# Designing a minibinder against a phage head morphogenesis domain-containing protein

The target is a phage head morphogenesis domain-containing protein from Actinomycetes.

Target sequence: MSRVATLLAIRIRKAATQADLADIDAWWARVSPQIRQEIQLGQSATAFLTRRYLREHAALQGVDLSPVIVSLPSDQIDISLRVSGPVAFKDGMTQTGSEVAAARSMSRELEGTVARLTLAGGRQTTMQTFRARPAVMGWRRVIRGKGCPFCLMLRGRGVVYSKGTVNFRTHNHCRCTAELVYRRAAEPPDVRRLQQQWQEATAGTSGTEAIAAWRSYVRENNL

Starting minibinder: ESLQDRLIRLARRALREAEKYLDDPESYSLFRAINKFLQLVEDFDDMDTISDGFSELKKKVKSSNFDPDSPFYKILMKFLEKTQALLKAEKKQ

All structures and outcomes here are computed predictions, and none comes from an experiment.

## Trial 1: E19L, Y28F

Problem: Binder E19 (helix 1) forms a salt bridge with target R82, and Y28 (helix 2) rests on target V87, K90 and D91. What if both become more hydrophobic?

Solution: The pair is predicted to be neutral and is not kept. L19 lies against R82, F28 retains K90 and D91, and binder D46 pairs with target R157. Gains and losses may cancel.

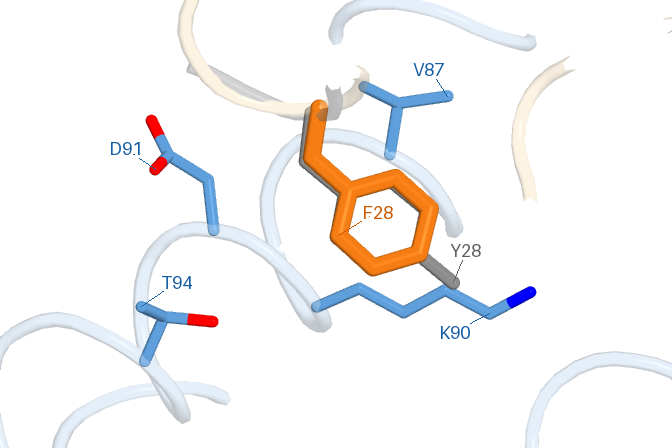
Y28F near target V87, K90, D91 and T94, with the old side chain gray, the new one orange and target residues blue. Here and below, any dashes link polar atoms that lie close in one sampled model; the text follows the consensus of the predictions, so the two can differ.

## Trial 2: S2E, E19H, N35D

Problem: Binder loop residue S2 grazes target G164, E19 pairs with R82, and N35 (helix 2) touches V83. How does rearranging the charges fare?

Solution: The predicted effect is negative. E2 meets T165, H19 makes a backbone hydrogen bond with R82, and D35 stays on V83. Losing the salt bridges from binder positions 19 and 42, or placing a charge against valine, may be responsible.

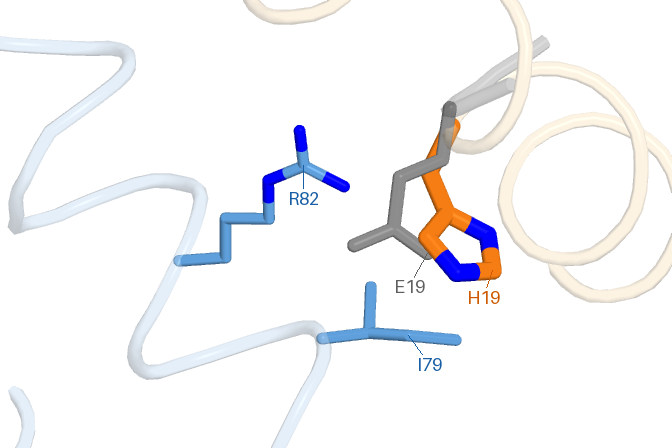
E19H beside target I79 and R82.

## Trial 3: S29K, D43Q, D52S

Problem: In binder helix 2, S29 skims target D91 and Q95, while D43 touches F150 and hydrogen-bonds to the T170 backbone. D52 (helix 3) hydrogen-bonds to T208. What do these substitutions do?

Solution: They are predicted to be neutral, so the starting design stays. K29 only brushes D91, Q43 preserves both contacts, and S52 touches T208 without hydrogen bonds, suggesting those bonds are dispensable.

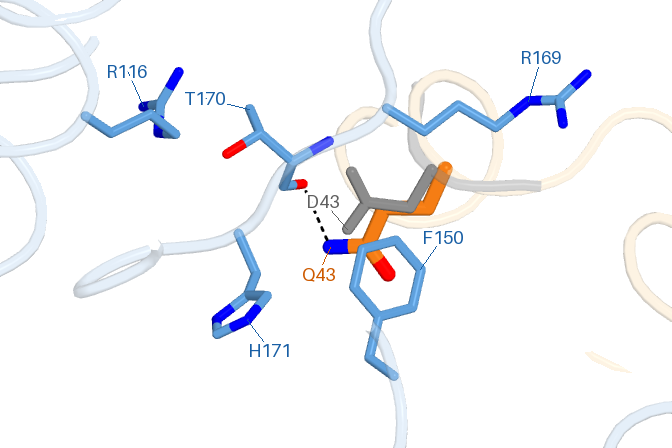
D43Q among target R116, F150, R169, T170 and H171.

## Trial 4: E19K, D43L

Problem: Binder E19 pairs with target R82, and D43 bonds to the T170 backbone. What follows from replacing both acids?

Solution: This variant is predicted to bind more weakly. K19 hardly reaches I79 and R82, and L43 touches F150 and T170 without the hydrogen bond. Lysine facing arginine and leucine facing a polar backbone are both plausible costs.

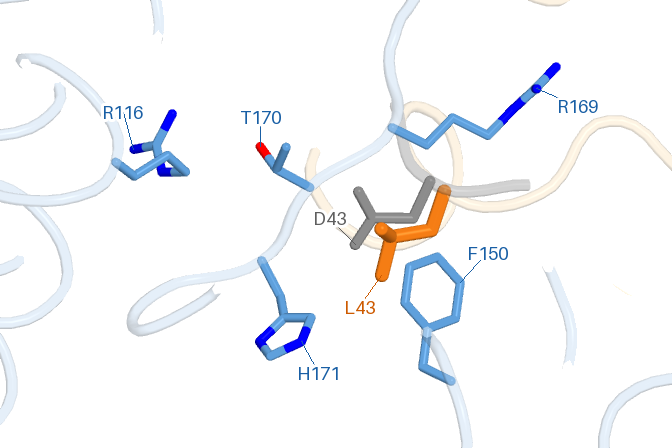
D43L with target R116, F150, R169, T170 and H171.

## Trial 5: R32K, D52E

Problem: Binder R32 (helix 2) lies across target V87, A88 and D91 and forms salt bridges with D91 and E109. D52 bonds to T208. How do charge-preserving mutations fare?

Solution: They are predicted to be deleterious. K32 keeps V87 and D91 but loses A88 and E109, and E52 scarcely meets T208. Arginine's broad, charged tip probably spans the two acids better than lysine can.

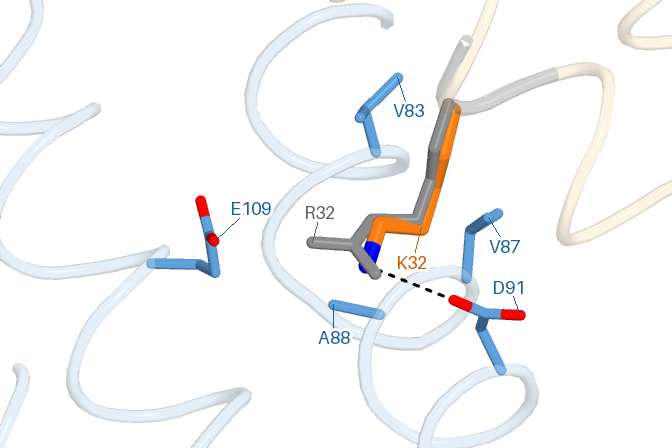
R32K near target V87, A88, D91 and E109.

## Trial 6: R32N, D45A

Problem: Binder R32 bridges target D91 and E109, and loop residue D45 pairs with R157. What happens with small, uncharged replacements?

Solution: The predicted effect is strongly negative, and no reliable binding arrangement emerges. Neither replacement can form a salt bridge, a likely cause, although their shares cannot be separated.

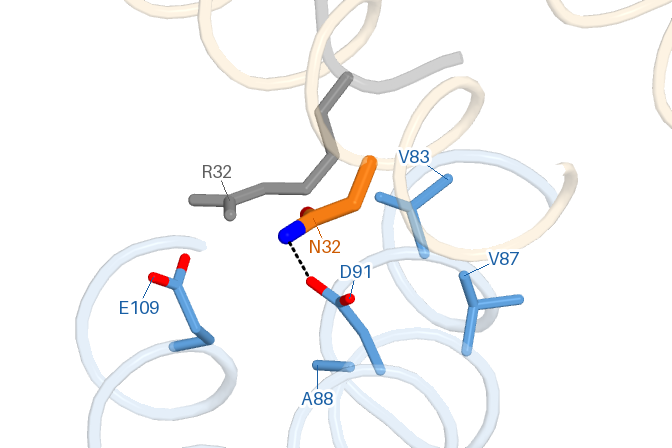
R32N with target V87, A88, D91 and E109.

## Trial 7: Q39R, E42L, D48S

Problem: In binder helix 2, Q39 grazes target R116 and N172, and E42 pairs with R116. D48 (helix 3) touches S206 and G207. What does a more positive surface do?

Solution: The design is predicted to bind more weakly, in a different orientation. R39 sits near the like-charged R82, L42 skims R82 and V87, and S48 has no lasting contact. Added positive charge probably suits these target arginines poorly.

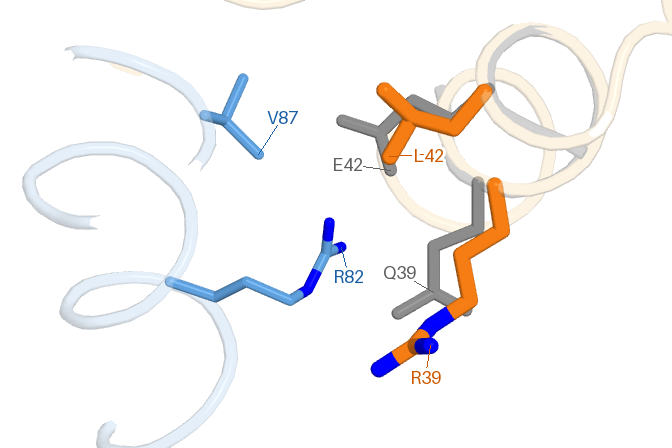
E42L and Q39R near target R82 and V87, with the old binder superimposed on the new pose.

## Trial 8: D43N, D48E

Problem: Binder D43 contacts target F150 and T170, and D48 contacts S206 and G207. Do closely related side chains make a difference?

Solution: The predicted effect is neutral, and neither is adopted. N43 lightly touches R169, T170 and H171, while E48 loses steady contact. A new salt bridge from binder D5 to target R131 may compensate.

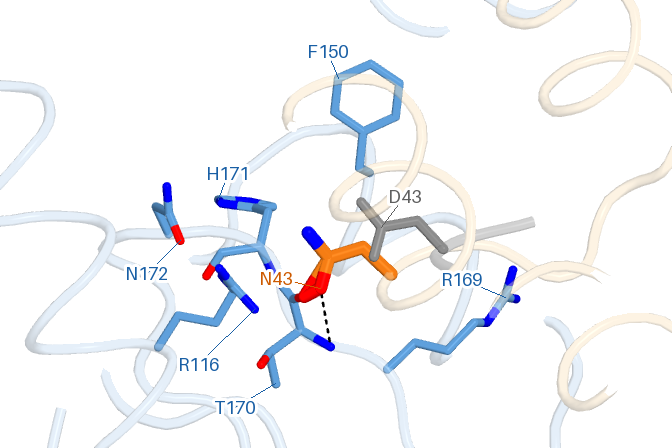
D43N near target R169, T170 and H171.

## Trial 9: P25Q, Y28I

Problem: Early in binder helix 2, P25 rests on target T94, and Y28 covers V87, K90 and D91. What if both rings are replaced?

Solution: The pair is predicted to be highly deleterious, leaving the binder's placement uncertain. Isoleucine may cover too little of the target helix, and proline may help shape the start of the binder's own.

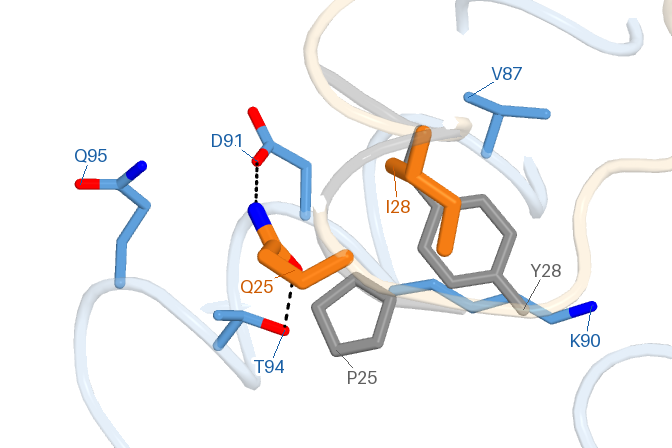
Y28I and P25Q with target V87, K90, D91, T94 and Q95.

## Trial 10: N35H, D48Y, T49S

Problem: Binder N35 touches target V83, while in helix 3, D48 meets S206 and G207 and T49 meets I211. How do two rings and a smaller side chain fare?

Solution: The set is predicted to be beneficial and becomes the best design so far. The binder shifts: H35 touches S80 and V83 and hydrogen-bonds to S80, Y48 rests on T208, and S49 lacks a steady partner. Histidine's polar ring plausibly suits neighboring serine and valine.

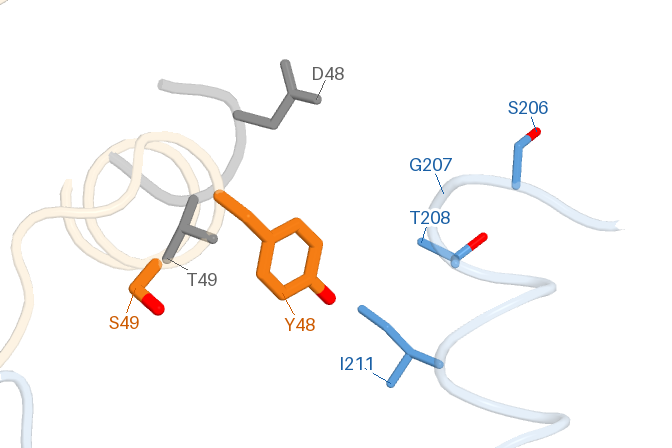
D48Y and T49S near target S206, G207, T208 and I211.

## Trial 11: H35N, V41I

Problem: Binder H35 engages target S80 and V83, while V41 (helix 2) has no regular target contact. What does restoring asparagine alongside V41I do?

Solution: Against the best design so far, the predicted effect is negative. N35 keeps only V83, and I41 makes no steady contact either. The lost S80 bond is the likelier cause, though I41 could affect the fold.

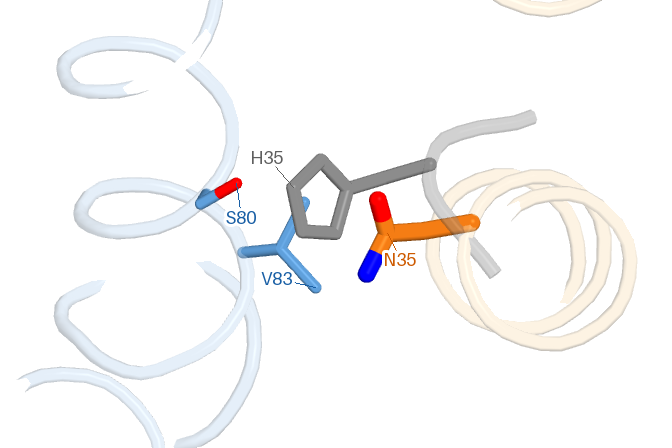
H35N beside target S80 and V83.

## Trial 12: H35Y, Y48S

Problem: Binder H35 bonds to target S80 and touches V83, and Y48 leans on T208. What if position 35 grows and 48 shrinks?

Solution: The exchange is predicted to be neutral and is not kept. Y35 reproduces histidine's contacts, and S48 hydrogen-bonds to the G207 backbone. Either polar ring seems to serve at 35, while 48 appears to need no ring.

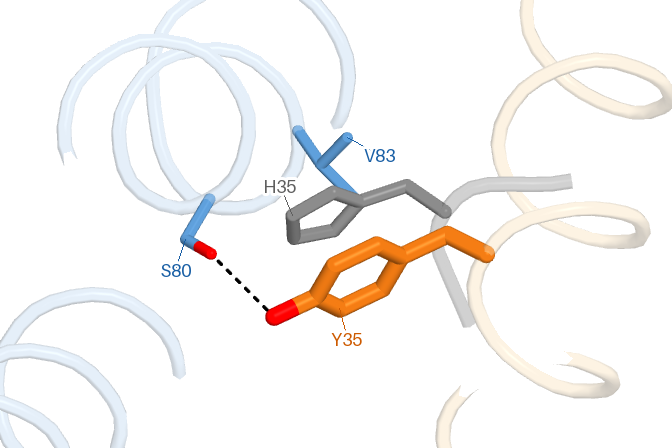
H35Y beside target S80 and V83.

## Trial 13: R12S, P25V

Problem: Binder R12 (helix 1) lies against target Q76 and hydrogen-bonds to it, and P25 touches T94. What do serine and valine do here?

Solution: The variant is predicted to bind much more weakly. S12 hardly reaches Q76, while V25 still touches T94. Arginine's lost reach is a likely cost, but proline's removal may also matter, as in trial 9.

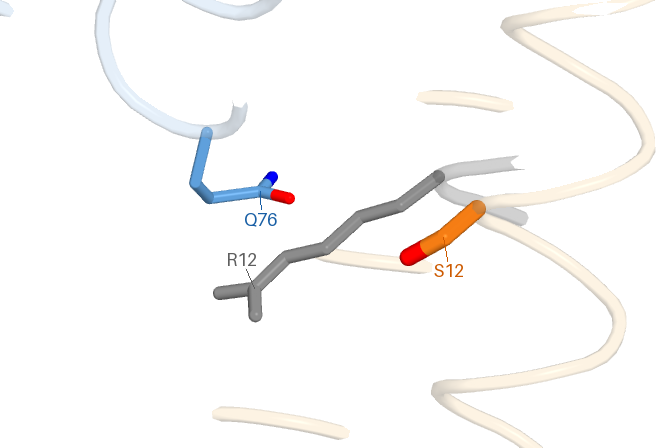
R12S next to target Q76.

## Trial 14: R32W, D46Q

Problem: Binder R32 covers target V83, V87 and A88 and pairs with D91 and E109. Loop residue D46 has no stable partner. How do tryptophan and glutamine fare?

Solution: A large negative effect is predicted, with no dependable model of the complex. Tryptophan offers bulk but no charge for the two acids, which fits the earlier setbacks involving position 32.

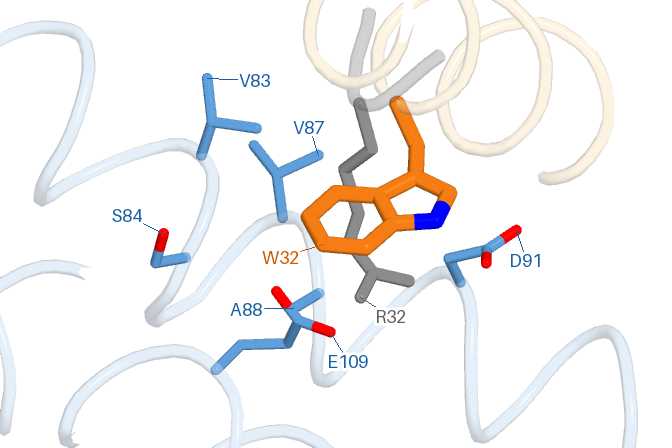
R32W with target V83, S84, V87, A88, D91 and E109.

## Trial 15: S2F, F31I

Problem: Binder S2 now touches target T165, and F31 (helix 2) rests on V83 and V87. What happens when one position gains a ring and the other loses one?

Solution: The pair is predicted to bind more tightly and is carried forward. F2 lies against R131, K163 and G164, while I31 keeps V83. The binder shifts, bringing its L22 onto target R82 and V87. Phenylalanine may help by covering the hydrocarbon stems of arginine and lysine.

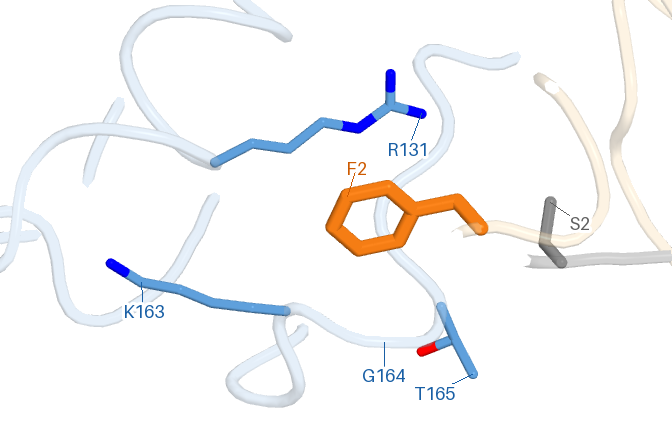
S2F among target R131, K163, G164 and T165.

## Trial 16: E19L, Q39V

Problem: Binder E19 touches target I79 and pairs with R82, while Q39 hydrogen-bonds to T113 and R116. What do hydrophobic replacements do?

Solution: The predicted effect is positive, giving a new best design so far. L19 contacts I79, R82 and V83, V39 rests on R116, and binder R12 gains a salt bridge with target D75. Leucine plausibly suits this largely hydrophobic patch. E19L was also part of the neutral trial 1, so any benefit may depend on accompanying mutations.

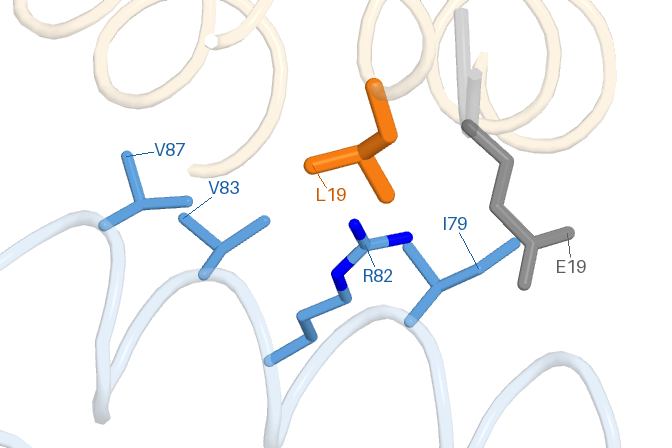
E19L against target I79, R82, V83 and V87.

## Trial 17: L19N, Y28H, D43H

Problem: Binder L19 covers target I79, R82 and V83, Y28 spans V87, K90, D91 and T94, and D43 hydrogen-bonds to R169 and T170. How do these polar substitutes fare?

Solution: They are predicted to be strongly deleterious and are discarded. N19 keeps only I79, H28 loses T94, and H43 moves to R116. Binder R12 also loses its salt bridge with target D75. These losses probably add up.

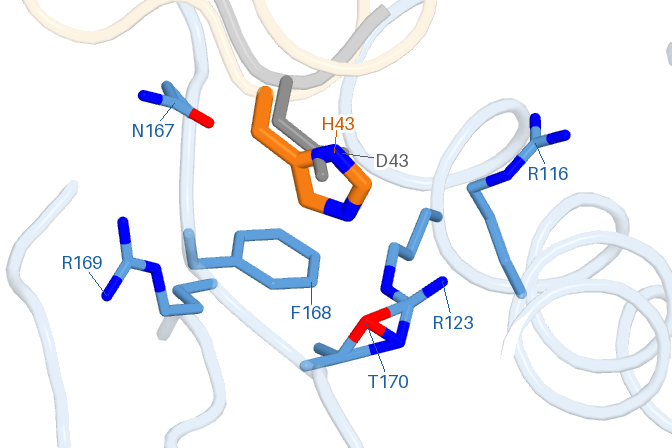
D43H near target R116, R169 and T170.

## The resulting design

The best design overall comes from trial 16 and carries S2F, E19L, F31I, N35H, Q39V, D48Y and T49S. It is predicted to bind much more tightly than the starting design, with a confidently modelled interface.

Final sequence: EFLQDRLIRLARRALREALKYLDDPESYSLIRAIHKFLVLVEDFDDMYSISDGFSELKKKVKSSNFDPDSPFYKILMKFLEKTQALLKAEKKQ

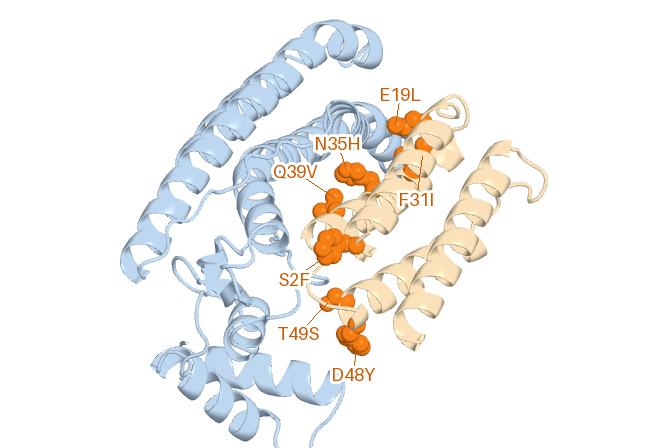
The final complex, with the target pale blue, the binder pale orange and side chains that differ from the start as orange spheres.

## What this target wants from a binder

The predictions favor hydrophobic cover for target I79, V83 and V87, supplied by binder L15, L19, L22 and I31. Around that patch, they favor arginine at binder 32 for target D91 and E109, arginine at 12 for D75 and Q76, and a hydrogen-bonding ring at 35 for S80. Tyrosine or phenylalanine suits binder 28.

Farther out, the favored design places F2 against target R131 and K163, V39 and E42 against R116, and D43 beside R169 and T170. Binder 48 appears more tolerant.

Since mutations came in groups, individual effects remain inferences. Still, the predictions argue against replacing binder R32, shortening R12, removing P25, putting isoleucine or histidine at 28, or adding positive charge at 19 or 39, near the target's arginines.